The target is the phage gp6-like head-tail connector protein from Ligilactobacillus.

Target sequence: MTATLDDVKAHLHIFHSVEDDYLTKLLKQSQAAITRMTGIDMGDEYDELVLNRVRYAYNDSLDEFEERYQSVLLGLSTQLLAYDEGESDEKEV

Starting nanobody, numbered sequentially along the chain: QVQLQESGGGLVQSGGSLRLSCAASRNDVIFSIMGWYRQAPGNQRELVASINIDGSAFYVDSVKGRFTISRDIAENTVYLQMNSLNPEDTAVYYCKGREVRDGTPETYWGKGTQVTVSS

Co-folded model of the target and the binder:
């Protein structure tokens, strides 16, 4: 299930609609960023990472997000690289 | 043309407390989020705490449990209660307000107030 604007607002405890366009932009940017960093685009862990990235971005703290979640993000991307390498025995790319 | 003005800074001993205030020059400018930032010599300005108009607060880990952000919507004022201060909290503290109109954010900064914590 892909995170929605309503999910963002619930996560941030926002009860107004004045910033809906801005929050939608942050959601899309966060989805793109998490997918780029991890190689995945669905699942509960993906959605949690996306929502937390939005929360940190909304609060001007993206640097702290990257530090806090660095090992999780690396772990997910490393799992995908291991699967890709298992399909190919050749070193040349 | 809204201006933000901080007050409440000063010199305090380690373990002490200070309460910072930041008042907007106009009550007709509505901020969706207000926050406190700090900058120590040689460092980048960093977030300390923020609070949205619905009252939800965000804190960085280094101040959780020690600092409390609050705001008075009617007075267009944001506060930072700082307890259990230590010398690492020494910095210039800046107030920030972010107004969104038609999806275009406007950011306003105060001039800053010095907080110095002695050992």
């Amino acid at each position: 299930m892909t995170a929605t604007l309503d999910d963002v607002k619930a996560h941030l405890h926002i009860f107004h609609s004045v910033e809906d366009d801005y929050l939608t932009k942050l959601l899309k940017q966060s989805q793109a960023a998490i997918t780029r960093m991890t190689g995945i685009d669905m699942g509960d862990e993906y959605d949690e990472l996306v929502l937390n990235r939005v929360r940190y971005a909304y609060n001007d703290s993206l640097d702290e997000f990257e530090e806090r979640y660095q090992s999780v993000l690396l772990g997910l991307s490393t799992q995908l690289l291991a699967y890709d390498e298992g399909e190919s025995d050749e070193k040349e790319v | 043309q809204v201006q933000l003005q901080e007050s409440g800074g000063g010199l305090v001993q380690s373990g002490g407390s200070l309460r910072l205030s930041c008042a907007a020059s106009r009550n007709d400018v509505i901020f969706s989020i207000m926050g406190w930032y700090r900058q120590a010599p040689g460092n980048q300005r960093e977030l300390v705490a923020s609070i949205n108009i619905d009252g939800s607060a965000f804190y960085v880990d280094s101040v959780k449990g020690r600092f409390t952000i609050s705001r008075d919507i009617a007075e267009n004022t944001v506060y930072l209660q700082m307890n259990s201060l230590n010398p690492e909290d020494t910095a210039v503290y800046y107030c920030k307000g972010r107004e969104v109109r038609d999806g275009t954010p406007e950011t306003y900064w105060g001039k800053g107030t010095q907080v110095t914590v002695s050992s």

Every structure and effect described here is computed, and none comes from a binding measurement.

Trial 1 makes the substitution R98T in CDR3. The binder's Arg98 packs against the target's Tyr22, hydrogen-bonds to the backbone of Tyr58 and forms a salt bridge with Asp60. With R98T, predicted affinity falls sharply below that of the starting design, which remains the incumbent. No reliable binding mode emerges, probably because threonine has neither the reach nor the charge for these contacts.

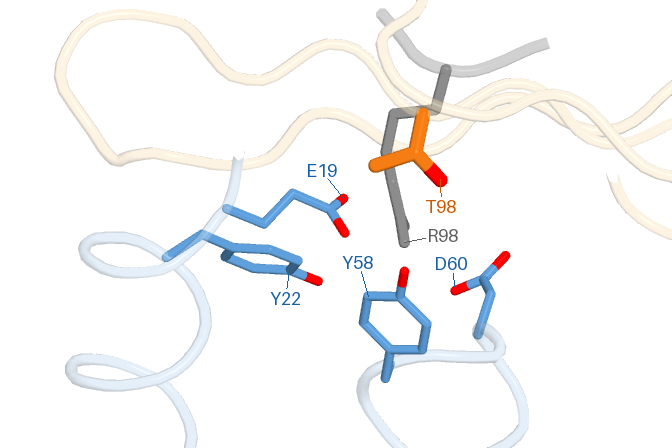
R98T near target Glu19, Tyr22, Tyr58 and Asp60, with the old side chain gray, the new one orange and target residues blue. Dashes in these pictures mark polar contacts in a single prediction; some don't hold up in repeat predictions, and the text doesn't count them.

Trial 2 tests S50D in CDR2, where the serine hydrogen-bonds to the target's Asn59. One would expect this variant to bind far more weakly than the incumbent. Its placement on the target is uncertain. The site may have little room for a carboxylate, and the target's neighboring Asp60 could repel one.

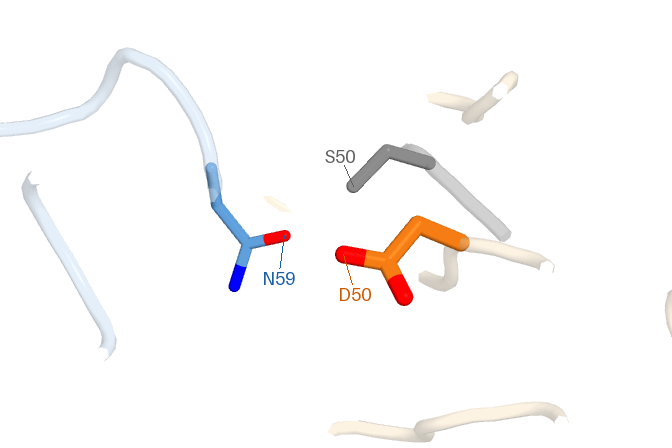
S50D beside target Asn59.

Trial 3 turns to CDR1 with S32P, replacing a serine that hydrogen-bonds to and packs against the target's Glu19. Predicted binding improves, and the variant becomes the incumbent. Proline gives up the hydrogen bond but keeps the packing, while the binder's Val100 gains contact with the target's Tyr22. The ring may steady CDR1 in a shape that suits this surface.

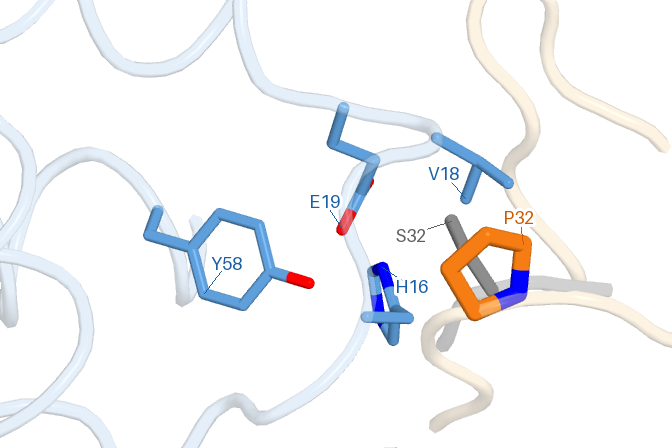
S32P with target His16, Val18, Glu19 and Tyr58.

Trial 4 introduces I33Y at the next CDR1 position, where isoleucine rests against the target's Tyr58. The variant shows much better predicted binding and is carried forward. Tyr33 packs against both Tyr58 and Asn59 of the target, and the binder's Pro32 now reaches target Val18. A broad aromatic ring likely covers this patch more fully than a branched aliphatic chain.

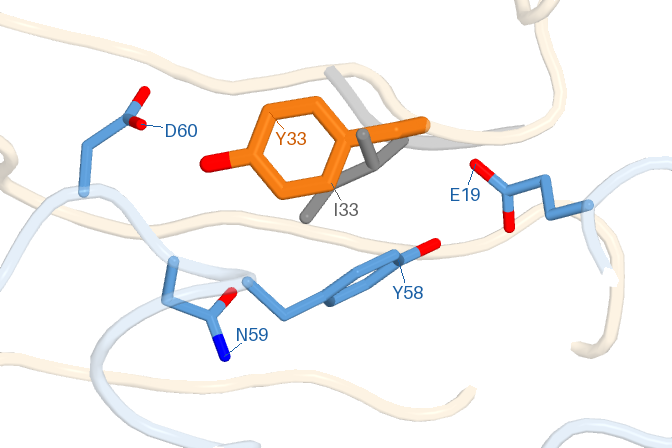
I33Y with target Glu19, Tyr58, Asn59 and Asp60.

Trial 5 is F58Y. The binder's Phe58, in CDR2, lies against the target's Arg55, Tyr56, Asn59 and Ser61. Once the substitution is introduced, the nanobody becomes a far weaker binder in the model. The new tyrosine retains only Asn59. The binder's Arg98 picks up target Tyr22, but framework residues Val60, Asp61 and Lys64 lose contacts with the target's Glu64 and Arg68. The extra hydroxyl seems not to fit, displacing this edge of the interface.

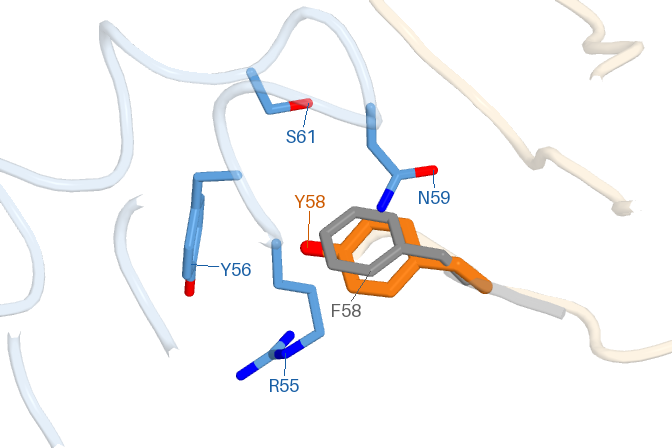
F58Y with target Arg55, Tyr56, Asn59 and Ser61.

Trial 6 modifies CDR2 through I53D, at an isoleucine that only grazes the target's His16. Predicted affinity drops steeply, and no dependable complex is obtained. So light a contact does not explain a loss of this size.

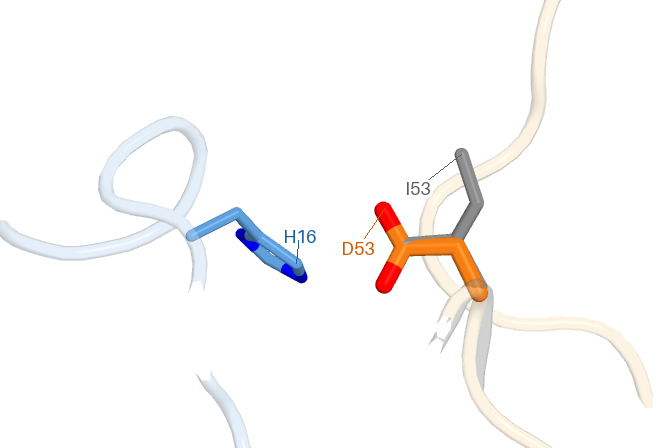
I53D near target His16, with the variant laid onto the earlier design's pose.

Trial 7 tries Y33Q, removing the ring that packs against the target's Tyr58 and Asn59. One would expect weaker binding than the incumbent's. Glutamine still packs on Tyr58 and adds hydrogen bonds to its backbone and to Asn59, while the binder's Gly103 loses a backbone hydrogen bond to target Lys25. The new polar contacts apparently do not repay the loss of aromatic surface.

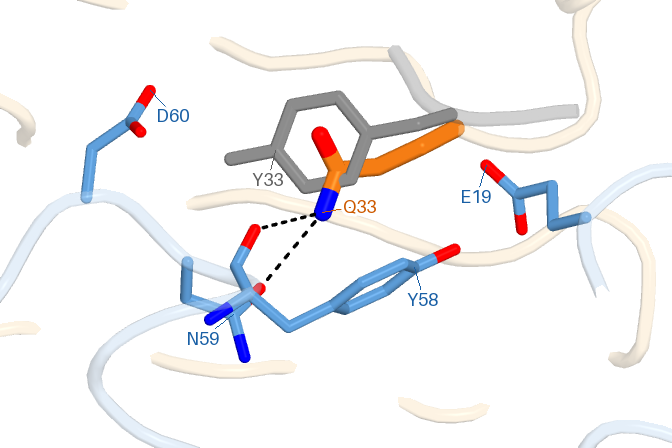
Y33Q with target Glu19, Tyr58, Asn59 and Asp60.

Trial 8 concerns P32R, at the proline that touches the target's Val18 and Glu19. Computed binding worsens greatly, and the variant finds no well-defined position on the target. Although arginine could in principle pair with Glu19, it may be too bulky for a site that accepts serine and proline, and it would remove any stiffening the ring provides.

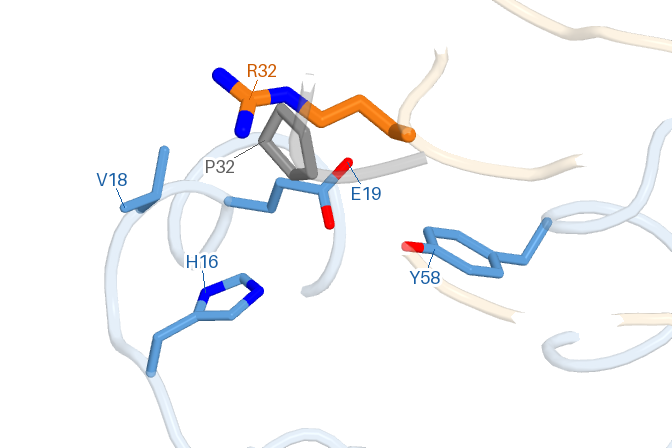
P32R with target His16, Val18, Glu19 and Tyr58.

Trial 9 makes F58P, replacing the binder's phenyl ring against target Arg55, Tyr56, Asn59 and Ser61. The variant shows far poorer predicted binding, with no trustworthy docking arrangement. Proline cannot span this patch and, lacking a backbone NH, may also disturb the strand that carries it.

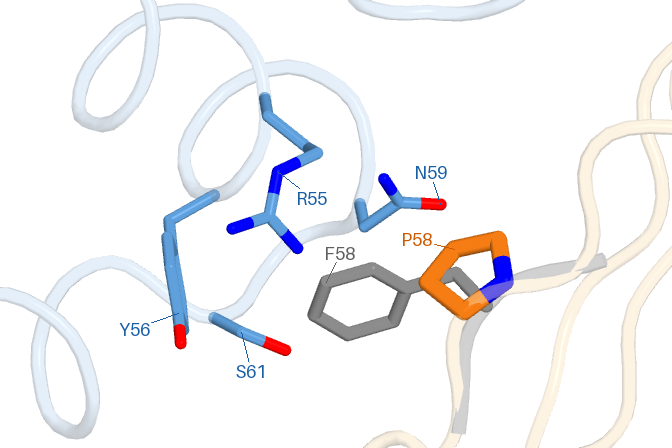
F58P near target Arg55, Tyr56, Asn59 and Ser61, with the variant laid onto the earlier design's pose.

Trial 10 is N52R, in CDR2, where asparagine hydrogen-bonds to the backbone of the target's His13. With arginine in place, the nanobody is expected to be a much weaker binder. Arg52 bonds to the target's Leu12 backbone and packs against Ile14 and Tyr58, and the binder's Arg98 gains target Tyr22. However, the binder's Asp54 loses its hold on target Phe15, and Ser56 leaves target His13. The long side chain probably pries CDR2 away from this target loop.

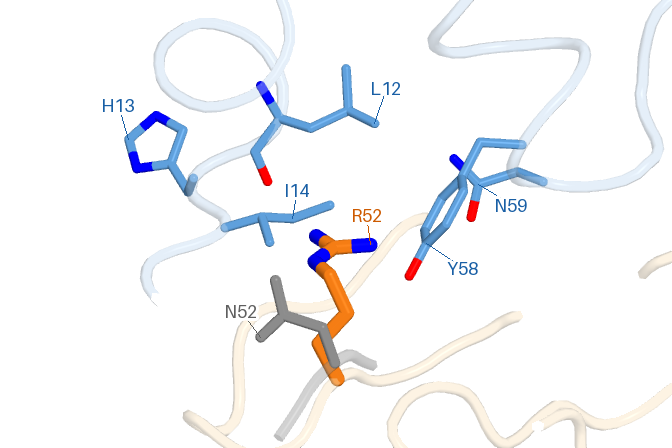
N52R with target Leu12, His13, Ile14, Tyr58 and Asn59.

Trial 11 applies Y33N to the tyrosine lying against target Tyr58 and Asn59. Predicted affinity falls a long way. Asparagine touches only Tyr58, and CDR3 contacts change: Arg98 trades its salt bridge with target Asp60 for one with Glu19, while Val100 and Gly103 lose the target's Tyr22 and Lys25. Being shorter than glutamine, asparagine may fill too little space to keep its neighbors in place.

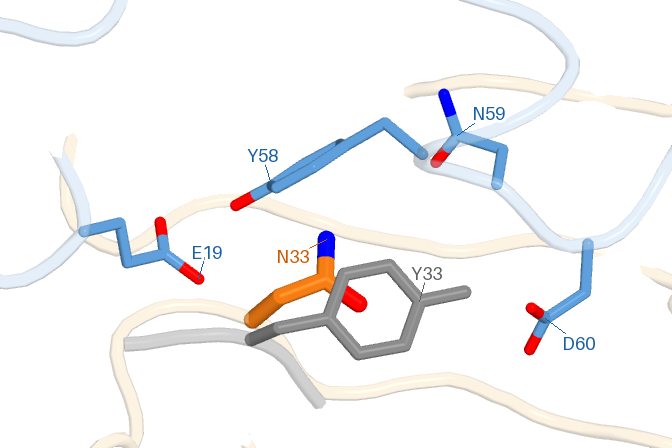
Y33N with target Glu19, Tyr58, Asn59 and Asp60.

Trial 12 tests Y33K at the same contact with the target's Tyr58 and Asn59. One would expect this variant to bind much more weakly than the incumbent. The model cannot place it with confidence. Lysine offers no flat packing face, and its charge may be unwelcome near the binder's own Lys96 and Arg98.

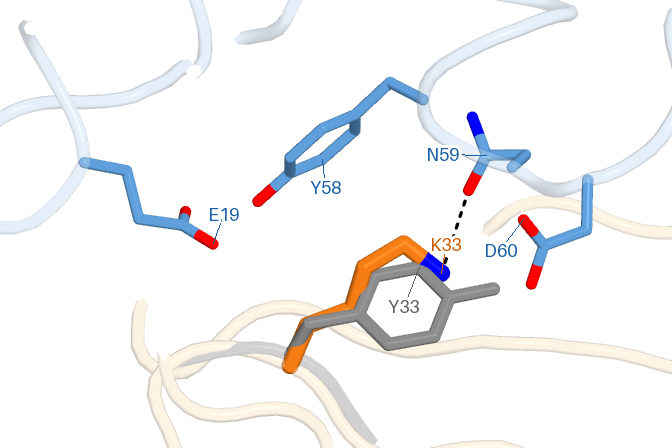
Y33K with target Glu19, Tyr58, Asn59 and Asp60.

Trial 13 examines R98W. In the incumbent, Arg98 hydrogen-bonds to the target's Tyr58 backbone and pairs with Asp60. Predicted binding worsens severely, and the complex is left unresolved. Since both small threonine and large tryptophan fare badly, the site likely needs arginine's charge and hydrogen-bonding geometry, which bulk alone cannot supply.

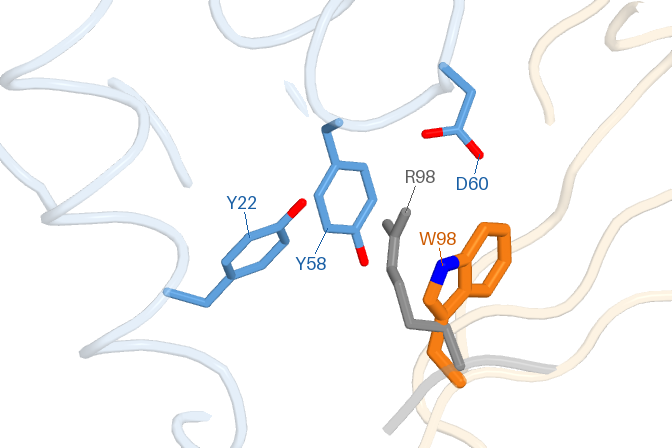
R98W near target Tyr22, Tyr58 and Asp60, with the variant laid onto the earlier design's pose.

Trial 14 introduces N52H at the asparagine bonded to the target's His13 backbone. The variant shows much poorer computed binding. Histidine packs against target Ile14, His16 and Tyr58 and hydrogen-bonds to His16, but the His13 bond is gone, as is the one from binder Gly103 to target Lys25. As with arginine, new contacts do not compensate, which suggests that a compact amide bonded to His13 matters more.

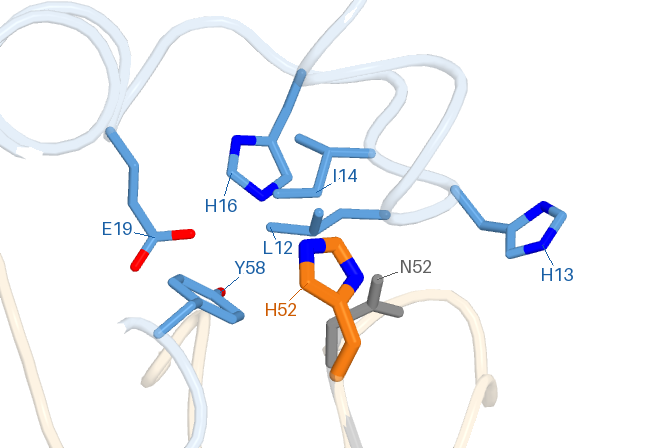
N52H with target Leu12, His13, Ile14, His16, Glu19 and Tyr58.

Trial 15 is S50V, at the serine that hydrogen-bonds to target Asn59. Once valine is introduced, the nanobody is predicted to be a far weaker binder, with no convincing bound arrangement. Valine is uncharged, so repulsion cannot be the whole story here. Both replacements are larger than serine and lack its hydroxyl, and either difference could be responsible.

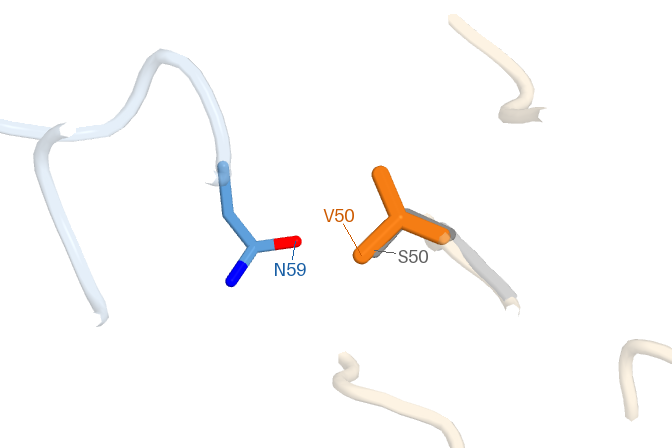
S50V near target Asn59, with the variant laid onto the earlier design's pose.

Trial 16 revisits S50D, now with Pro32 and Tyr33 present and the serine still bonded to target Asn59. Modelled affinity again falls sharply, and the binding mode is again uncertain. The improved CDR1 apparently cannot offset a poor fit at this position.

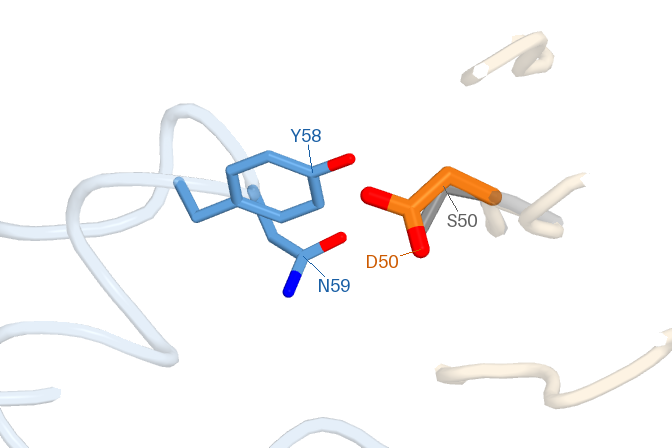
S50D near target Tyr58 and Asn59, with the variant laid onto the earlier design's pose.

Trial 17 makes D54E in CDR2, where aspartate packs against the target's Phe15 and hydrogen-bonds to its backbone. One would expect this variant to bind more tightly, and it becomes the incumbent. Glutamate keeps both contacts, adds packing against target Ile14 and bonds to the His16 backbone as well. The extra methylene probably lets the same charge reach more of the loop's backbone NH groups.

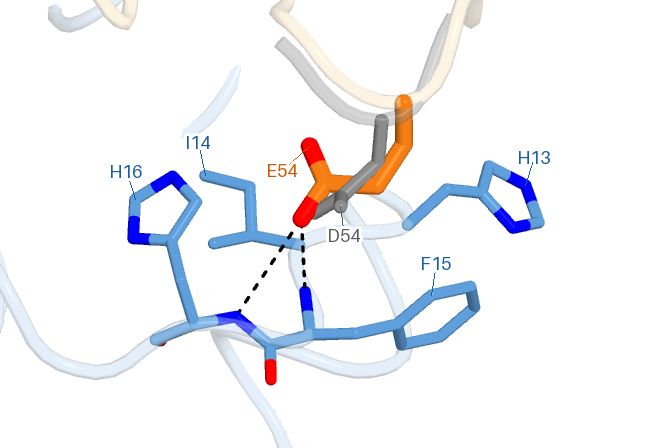
D54E with target His13, Ile14, Phe15 and His16.

Trial 18 repeats Y33Q with Glu54 present, again replacing the ring against target Tyr58 and Asn59. Predicted binding worsens, and Tyr33 stays. Glutamine makes the same contacts as in trial 7, this time with no loss elsewhere, which points more directly to the missing ring as the cause.

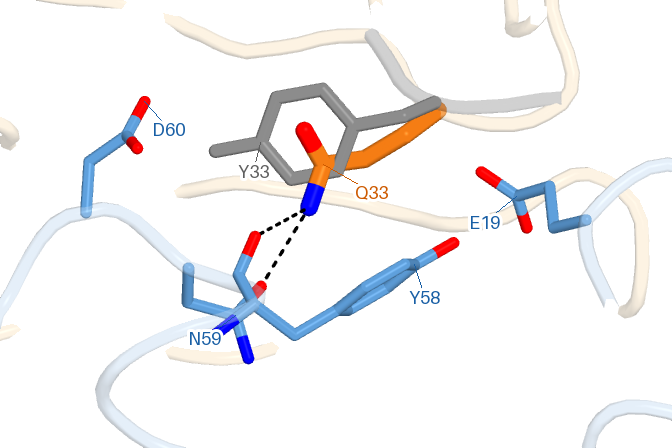
Y33Q with target Glu19, Tyr58, Asn59 and Asp60.

The best design overall carries S32P, I33Y and D54E. Its interface is modelled with confidence, and it is predicted to bind far better than the starting nanobody.

Final sequence: QVQLQESGGGLVQSGGSLRLSCAASRNDVIFPYMGWYRQAPGNQRELVASINIEGSAFYVDSVKGRFTISRDIAENTVYLQMNSLNPEDTAVYYCKGREVRDGTPETYWGKGTQVTVSS

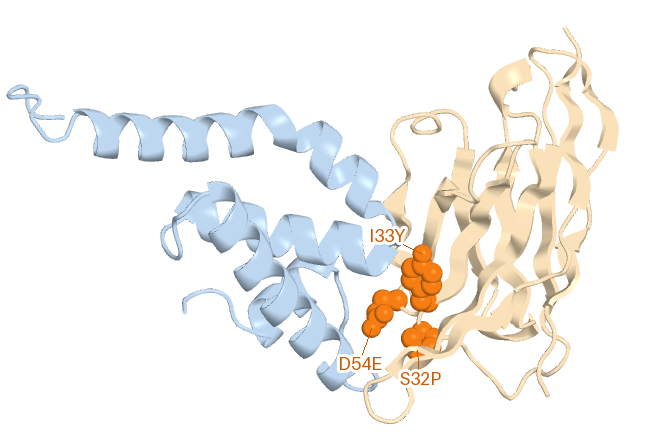
The final complex, with the target pale blue, the binder pale orange and the side chains that differ from the start as orange spheres.

The predictions favor a binder that closely surrounds the target's Tyr58, Asn59 and Asp60. That calls for an aromatic tyrosine at binder position 33, a small hydroxyl at 50 to bond with Asn59, and arginine at 98 to link the Tyr58 backbone and Asp60. The binder's Tyr37 and Lys96 also engage Asp60, though neither is varied here. Beside them, binder position 58 is best served by phenylalanine against target Arg55, Tyr56, Asn59 and Ser61.

Along the target's stretch from Leu12 to Glu19, the predictions favor a compact asparagine at binder position 52 and glutamate at 54, both bonding to backbone, with proline at 32 against Val18 and Glu19. They argue against larger side chains at 50 and 52, arginine at 32, aspartate at 53, tyrosine or proline at 58, and giving up either the ring at 33 or the arginine at 98. New hydrogen bonds appear to help most when the existing contacts survive alongside them.